# Design review: a nanobody against a DUF1579 domain-containing protein

The target is a DUF1579 domain-containing protein from Archaea.

Target sequence: MVNAESTINRLTGEWSVSMKFSMEGGVAKGRGTAVGRSIALGRGVQFVLKGNLEGIGTYEDNSLVAYDAEEDTICLFTVTSMGVVHTRTGRYEGGDTLVMRWSGRLRGRPAEEEITVSLFSEDAFAIRQVVRVDGTITTIGEYQYQRSGHGVLEEPVPTFA

Starting nanobody, numbered sequentially along the chain: QVQLQESGGGSVQAGGSLRLSCVASGSFLGFYSVDWYRQAPGKQRELVAGIKTNGDTNYGDFVKGRFTISRDNAKNTVYLQMDSLKPEDTAVYYCAAELEFEGTLSNKYWGHGTQVTVSS

Co-folded model of the target and the binder:
């Protein structure tokens, strides 16, 4: 049975990531590693990304994601090294996709964010982030995650589990 | 972390011209909104000109068409061309940069400043 909580828990483990941010000033690319940790006895995941964006520098992203069954709502709280502090929410629409949104203000102007998590397998997923400011897309973030050390020829060495 | 270095300051007669440069290292300045500020002794720091990552520019009211901000991403540099200089333009000029990322701005990073002196 696939449900919101079991889908969220697929983020656990160690990951490598490639990142691409398409912005008005151009494209920033990066790489990093991430660790998803089961928290609250399996009720949520803490997901921590550490990486580097070419032309920008060190990038870190700390997230908590869980399902609020009473409200039928996926909640994603994120703090980034770039100053994002957002709670994003959405409903689980079935399958291998999580969609969450935030709306508020950025630099004093109305803004919206859409985060789509697409789970391709136990070993791969992607995140697409669309940021709109005053109705205009200003950023498209694309993250490609691959589970670390899952190759036939090598066993993962635990570092954060 | 971006690091900014201004150059091109100096002394010039009223009516003359100077071009200030703000060169970045450690980061690609094309992802940053860049402003020029100035501060004269005993006065508050004030915005002179700004250029956003999309190329949009803005100027302080006192500029009145005399200054032009521009960007050369191949040289990782932002320029302030200052024409028709007046003694009132005498100040230390600073460049400042904010990363435009995910619809938000980073902390502002400052250069150390360059002196401009305009004599009558």
């Amino acid at each position: 049975m696939v449900n919101a909580e079991s889908t969220i828990n697929r983020l656990t483990g160690e990951w490598s990531v490639s990142m691409k941010f398409s912005m008005e000033g151009g494209v920033a690319k990066g790489r990093g590693t991430a660790v998803g940790r089961s928290i609250a006895l399996g009720r949520g995941v803490q997901f921590v990304l550490k990486g580097n964006l070419e032309g920008i520098g060190t990038y870190e992203d700390n997230s908590l994601v869980a399902y609020d069954a009473e409200e039928d709502t996926i909640c994603l709280f994120t703090v980034t090294s770039m100053g994002v502090v957002h709670t994003r929410t959405g409903r689980y629409e079935g399958g291998d996709t999580l969609v969450m949104r935030w709306s508020g203000r950025l630099r004093g102007r109305p803004a919206e964010e859409e985060i789509t998590v697409s789970l391709f397998s136990e070993d791969a997923f992607a995140i697409r982030q669309v940021v709109r400011v005053d109705g205009t897309i200003t950023t498209i973030g694309e993250y490609q995650y691959q589970r670390s050390g899952h190759g036939v020829l090598e066993e993962p060495v635990p570092t954060f589990a | 972390q971006v690091q900014l270095q201004e150059s091109g300051g100096g002394s010039v007669q009223a009516g003359g011209s100077l071009r200030l440069s703000c060169v970045a290292s450690g980061s690609f300045l094309g992802f940053y909104s860049v402003d020029w500020y100035r501060q004269a002794p005993g006065k508050q720091r004030e915005l002179v000109a700004g250029i956003k990552t999309n190329g949009d520019t803005n100027y302080g009211d006192f500029v009145k068409g005399r200054f032009t901000i521009s960007r050369d991403n191949a040289k990782n540099t932002v320029y302030l061309q200052m024409d028709s200089l007046k003694p009132e333009d005498t100040a230390v000029y600073y460049c400042a940069a904010e990363l435009e990322f995910e619809g938000t701005l980073s902390n502002k990073y400052w250069g150390h400043g360059t002196q401009v002196t305009v004599s009558s």

Every structure and every verdict on binding below was computed from predicted models; nothing was measured in a laboratory.

## Round 1: L99Y and G103Q

This pair of CDR3 changes was predicted to bind far worse than the starting design, which stayed the running best. In that design, the binder's Leu99 lay against the target's Ile56 and Met82, while Gly103 only grazed a patch that included Leu106, Arg107 and Val133. With Tyr99 and Gln103 in place, the model no longer settled on a reliable pose, so no new contacts can be read. A bulky ring may fit poorly where Leu99 sat, but the two changes were not separated.

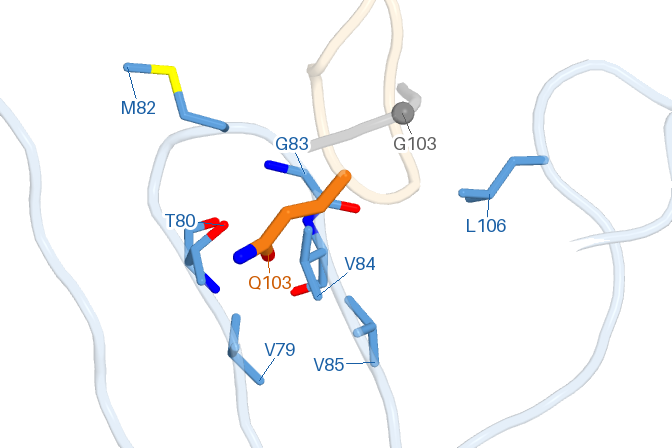
Close-up of G103Q laid onto the earlier design's pose, with the old side chain in gray, the new one in orange and target residues including Met82, Val84 and Leu106 in blue. These views use one predicted model apiece and draw its polar contacts as dashes; a bond that most other predictions lack is treated as absent in the text.

## Round 2: L99S and G103S

With serine at the same two CDR3 positions, predicted affinity was about level with the starting design, which was kept. The binder sat differently on the target, and neither Ser99 nor Ser103 held a steady contact there. Leu99's nonpolar contact with the target's Ile56 and Met82 was gone, as expected for a small polar side chain. The listed contacts do not show what made up for it.

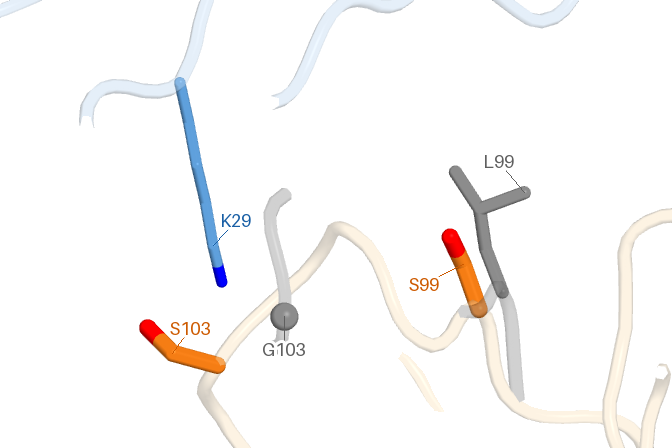
Close-up of G103S and L99S with the old binder laid onto the new pose, showing the target's Lys29.

## Round 3: F101M and G103S

These changes were predicted to be harmless, neither helping nor hurting, and the starting design remained the running best. Phe101, in the middle of CDR3, had covered the target's Phe21, Met23, Leu53, Ile56, Tyr59 and Met82. Met101 kept only Phe21 and Met23, and Ser103 did little more than brush Val84 and Leu106. Elsewhere, the binder's Asn54 gained a hydrogen bond to the target's Glu24, and its Glu98 a salt bridge to the target's Arg107. Those polar gains may have offset the lost hydrophobic contact.

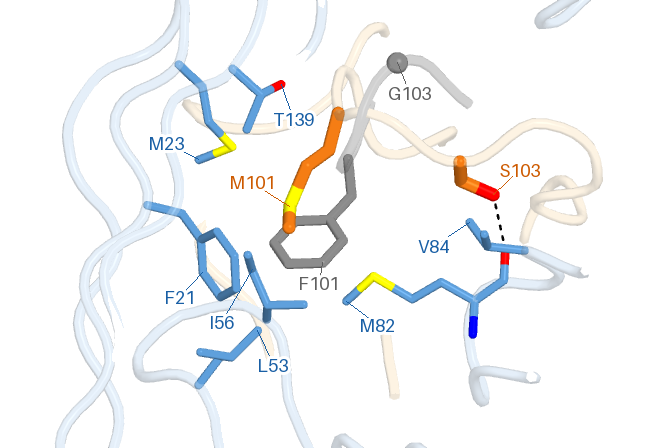
Close-up of F101M and G103S, with target residues including Phe21, Met23, Ile56 and Met82.

## Round 4: S27N and E100R

The modelled interface came out about even with the starting design, so neither change was carried forward. In CDR1, Asn27 skimmed the target's Gly55 and Ile56 just as Ser27 had. In CDR3, Glu100 had sat near the target's Glu24, two negative charges close together. Arg100 left that clash but came up against the target's Arg107, another like charge. Swapping one repulsion for another is a plausible reason for the lack of net change.

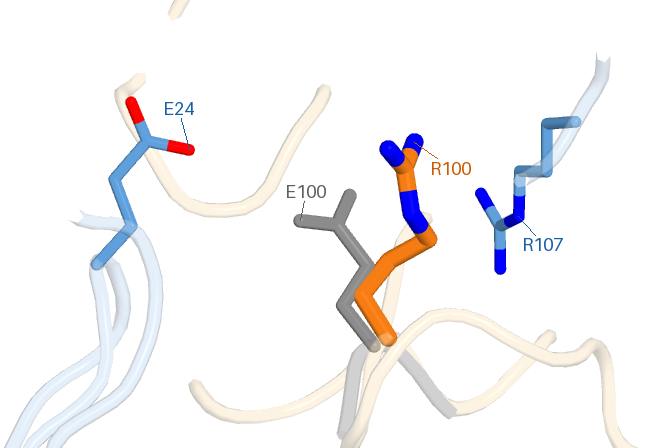
Close-up of E100R, with the target's Glu24 and Arg107.

## Round 5: F101Y and T104Q

Here too the prediction was close to a tie, and the starting design stayed in place. Tyr101 kept contact with the target's Met82 but lost the rest of Phe101's hydrophobic neighbors. Gln104, replacing a threonine that had made only slight contact, reached the target's Gly83 and Val84 and hydrogen-bonded to His86. The binder's Gln1 also gained contacts at Gly57 and Thr58, while Glu102 lost its hydrogen bond to the target's Gln129. New polar contacts may have roughly paid for the hydrophobic ones given up.

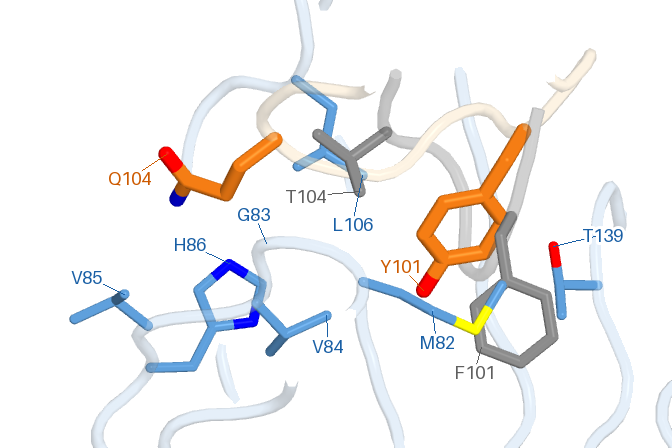
Close-up of F101Y and T104Q, with target residues including Met82, Val84 and His86.

## Round 6: E102Q and N107R

This CDR3 pair outperformed the starting design in silico and became the new running best. Glu102 had touched the target's Phe21, Val84 and Gln129 and hydrogen-bonded to Tyr59 and Gln129. Gln102 kept all of that and added hydrogen bonds to Tyr143 and, through its own backbone, to Thr139. A neutral amide, which can hydrogen-bond without carrying a charge, probably suits these polar neighbors. Arg107 on the binder made no steady contact in this model, though its share in the gain was not tested separately.

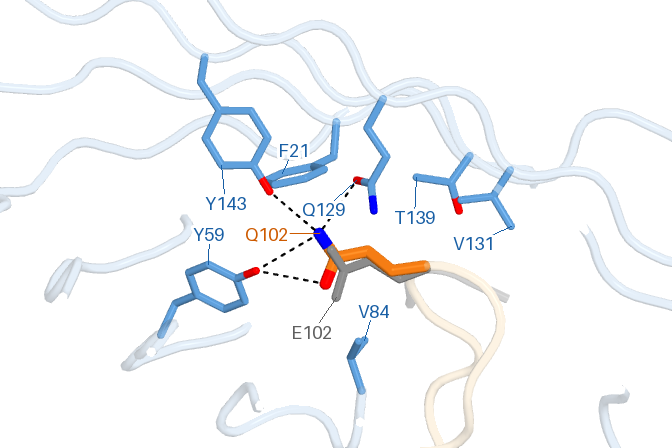
Close-up of E102Q, with target residues including Tyr59, Gln129, Thr139 and Tyr143.

## Round 7: S27L and T104V

Added to Gln102 and Arg107, these changes were predicted to bind better again, and both were carried forward. In CDR1, Ser27 had hydrogen-bonded to the backbone of the target's Ile56; Leu27 merely skimmed Gly55. In CDR3, Thr104 gave up a hydrogen bond to the backbone of Gly83, and Val104 rested on Val84. The binder's Arg107 now reached the backbone of the target's Thr58, while Glu98 lost its salt bridge to the target's Arg107. A nonpolar side chain facing Val84 may be part of the benefit, but the pair was judged together.

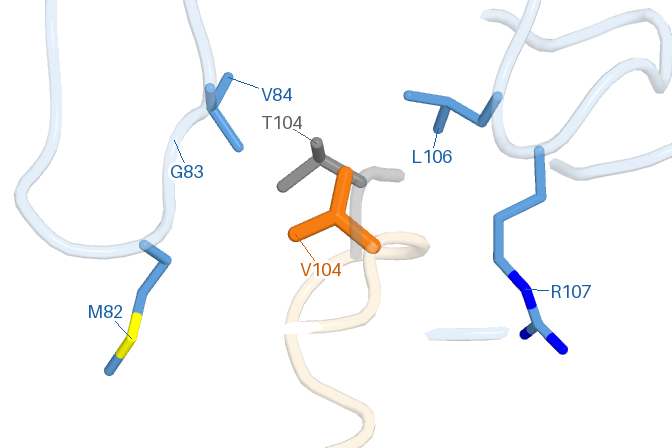
Close-up of T104V, with target residues including Met82, Gly83 and Val84.

## Round 8: Q102Y and R107Y

Predicted affinity fell sharply, and the running best was unchanged. Tyr102 held the hydrogen bond to the target's Gln129 and spread over Val84, Val131 and Thr139, so it touched more of the target than Gln102 had. Tyr107 kept only a hydrogen bond to the backbone of Ser81, where the binder's Arg107 had also reached Thr58 and Met82. Around them, Phe101 lost Ile56 and Val104 lost Val84. The larger ring at 102 may have disturbed its neighbors, though the loss of Arg107 could matter just as much.

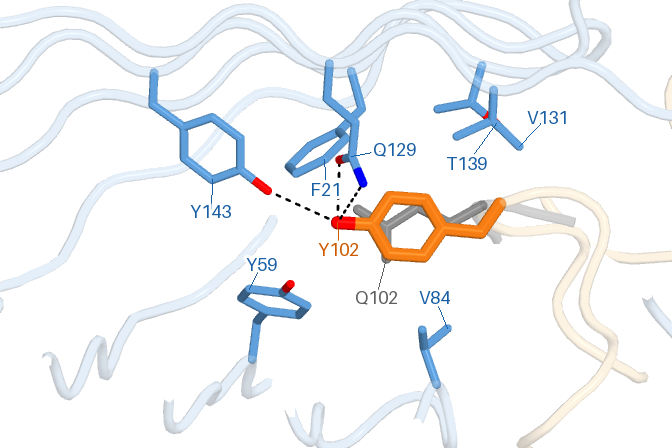
Close-up of Q102Y, with target residues including Val84, Gln129, Val131 and Thr139.

## Round 9: G30R and G103Y

This pair was predicted to be helpful, and the design carrying Arg30 and Tyr103 became the running best. In CDR1, Arg30 made only passing contact with the target's Gly25 and Val27, much as Gly30 had with Gly25. The clearer difference was in CDR3: Gly103 had no side chain to offer, whereas Tyr103 covered the target's Leu106, Arg107, Val133 and Thr138 and hydrogen-bonded to Arg109. A broad aromatic ring with a polar end plausibly suits this mixed patch.

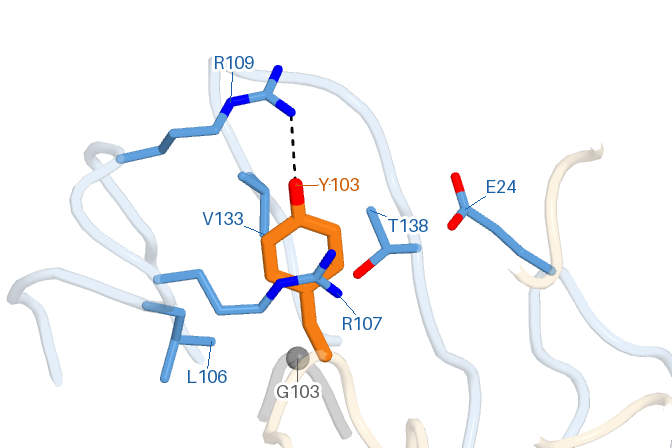
Close-up of G103Y, with target residues including Leu106, Arg107, Arg109, Val133 and Thr138.

## Round 10: L27S and Y103G

The modelled interface deteriorated badly, and Leu27 and Tyr103 were kept. Both changes restored residues from the starting design. Ser27 still only skimmed the target, at Gly55 and Ile56, but Gly103 gave up Tyr103's contacts with Val133 and Thr138 and its hydrogen bond to Arg109. The binder's Arg107 also lost its hydrogen bonds to Thr58 and Ser81. Losing the large side chain at 103 is the more visible damage, although the part played by position 27 remains open.

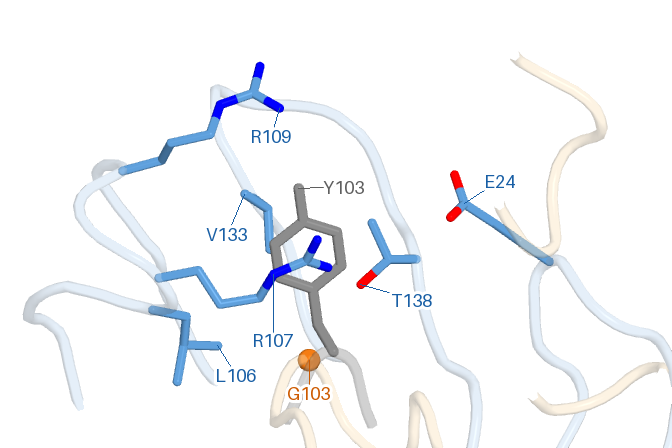
Close-up of Y103G, with target residues including Leu106, Arg107, Arg109, Val133 and Thr138.

## Round 11: F28I and V104T

This version was predicted to bind far worse than the running best, so it was dropped. Ile28, in CDR1, kept the backbone-to-backbone hydrogen bond with the target's Gly55 but lost Phe28's contact with Glu54. Thr104 gained hydrogen bonds at Met82 and Arg107 of the target but lost Val84. Phe101 and Tyr103 each lost a contact as well. The smaller, non-aromatic side chain at 28 may cover the loop less well; how much each change cost is unknown.

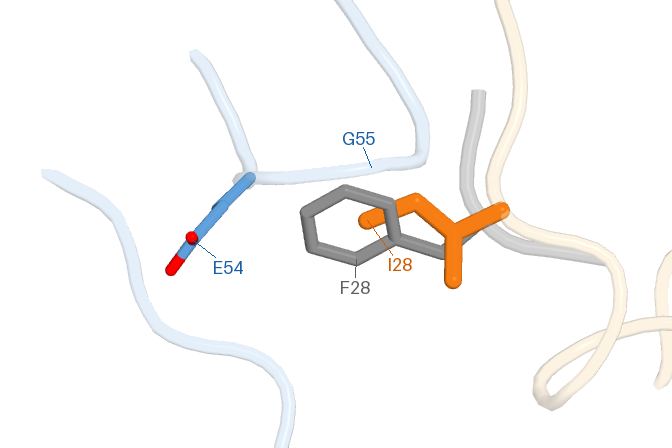
Close-up of F28I, with the target's Glu54 and Gly55.

## Round 12: F31W and T53I

Predicted affinity dropped, and the running best stood. Trp31, in CDR1, touched the same target residues as Phe31: Met23, Gly25, Gly26, Val27, Ala28 and Ile56. Ile53, in CDR2, skimmed Glu24 and Gly25 just as Thr53 had. The contacts therefore do not explain the decline.

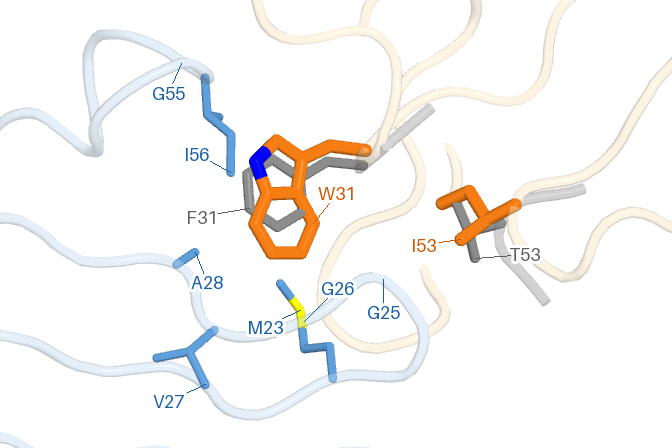
Close-up of F31W and T53I, with target residues including Met23, Gly25, Val27 and Ile56.

## Round 13: R30G and L99F

The result was much worse in silico, and Arg30 and Leu99 stayed. No dependable pose emerged, so the fate of Leu99's contacts with the target's Ile56 and Met82 cannot be followed. As with tyrosine earlier, an aromatic ring at 99 may be too large for its surroundings, but the return to Gly30 came in the same step.

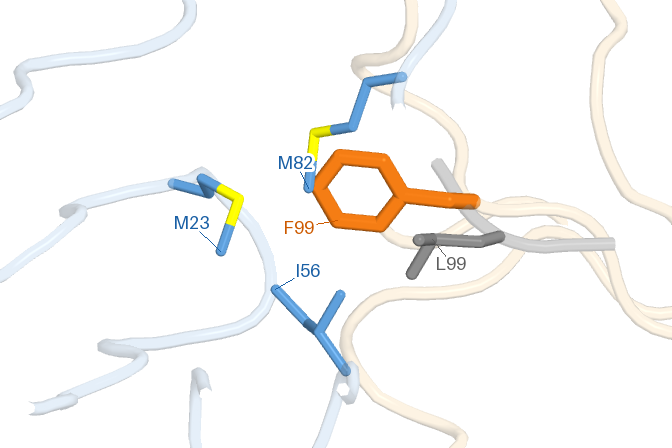
Close-up of L99F, with the target's Met23, Ile56 and Met82.

## Round 14: F28T and T53K

These changes were predicted to be strongly harmful, and the running best did not move. Phe28 had rested on the target's Glu54 and Gly55, and Thr53 had skimmed Glu24 and Gly25. With Thr28 and Lys53, the model again found no trustworthy arrangement. A small polar residue cannot replace the broad nonpolar surface of Phe28, which may have contributed, but Lys53 cannot be ruled out.

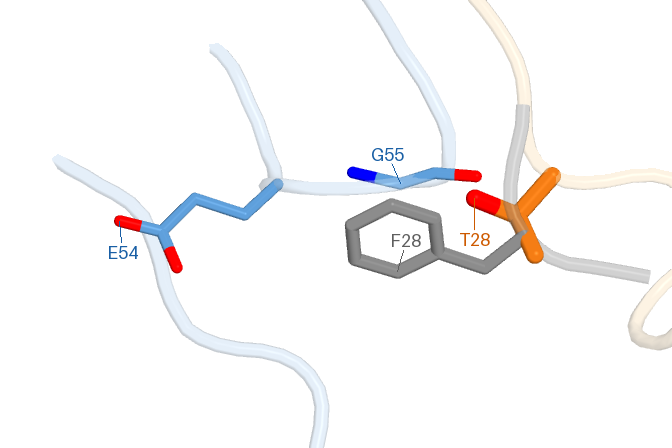
Close-up of F28T, with the target's Glu54 and Gly55.

## Round 15: Y103N and R107K

This pair underperformed the running best in silico and was not adopted. Asn103 still met the target's Leu106, Val133 and Thr138, and hydrogen-bonded to Thr138, but it lost Arg107 and the hydrogen bond to Arg109. Lys107 kept the link to the backbone of Thr58 and lost Ser81 and Met82. The shorter side chain at 103 probably covers less of the patch, and both positions may share the blame.

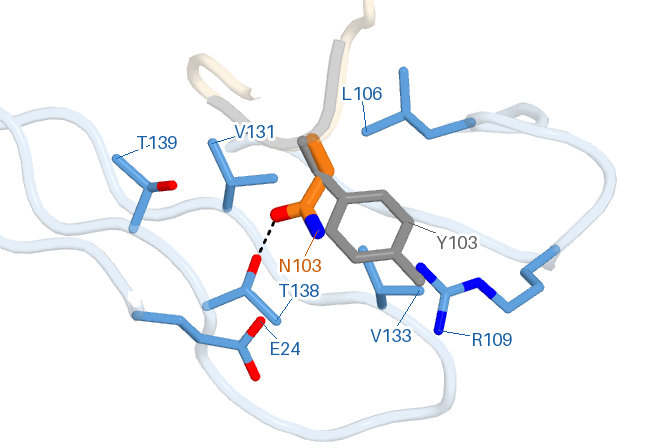
Close-up of Y103N, with target residues including Leu106, Arg109, Val133 and Thr138.

## The best design

The overall best is the version from round 9, with S27L, G30R, E102Q, G103Y, T104V and N107R. It is predicted to bind far better than the starting design, and its modelled interface is confident.

Final sequence: QVQLQESGGGSVQAGGSLRLSCVASGLFLRFYSVDWYRQAPGKQRELVAGIKTNGDTNYGDFVKGRFTISRDNAKNTVYLQMDSLKPEDTAVYYCAAELEFQYVLSRKYWGHGTQVTVSS

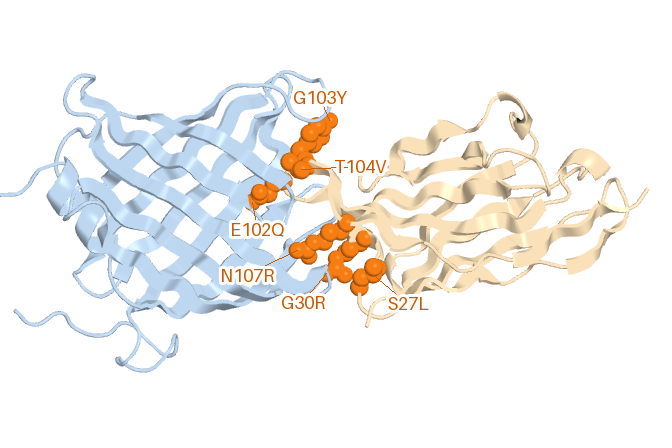
The whole final complex, with the target in pale blue, the binder in pale orange and the side chains that differ from the start as orange spheres.

## What this target wants from a binder

The predictions favor a CDR3 that does most of the work. Its core is hydrophobic: Leu99 against the target's Ile56 and Met82, and Phe101 across Phe21, Met23, Leu53, Ile56, Tyr59 and Met82. Aromatic rings at 99 fared badly both times, each with a partner change. Methionine and tyrosine at 101 were tolerated, but only in the starting design.

Around that core, position 102 favors a neutral hydrogen-bonding side chain, and glutamine did better than glutamate or tyrosine in the combinations tried. Position 103 favors a large tyrosine over the Leu106, Arg107, Val133 and Thr138 patch; glycine and asparagine both lost ground there. Valine at 104 suits Val84, and arginine at 107 can reach Thr58, Ser81 and Met82 better than lysine or tyrosine did.

In CDR1, Phe28 and Phe31 cover the loop and strand residues from Met23 to Ala28 and from Glu54 to Ile56, and every replacement tried in the improved design came with a loss. Leu27 and Arg30 belong to the best design, but their slight contacts leave their value uncertain. At 53, threonine is the safer choice, since isoleucine and lysine appeared only in losing pairs. Arginine at 100 is best avoided as a remedy for the nearby Glu24, because it meets the target's Arg107 instead.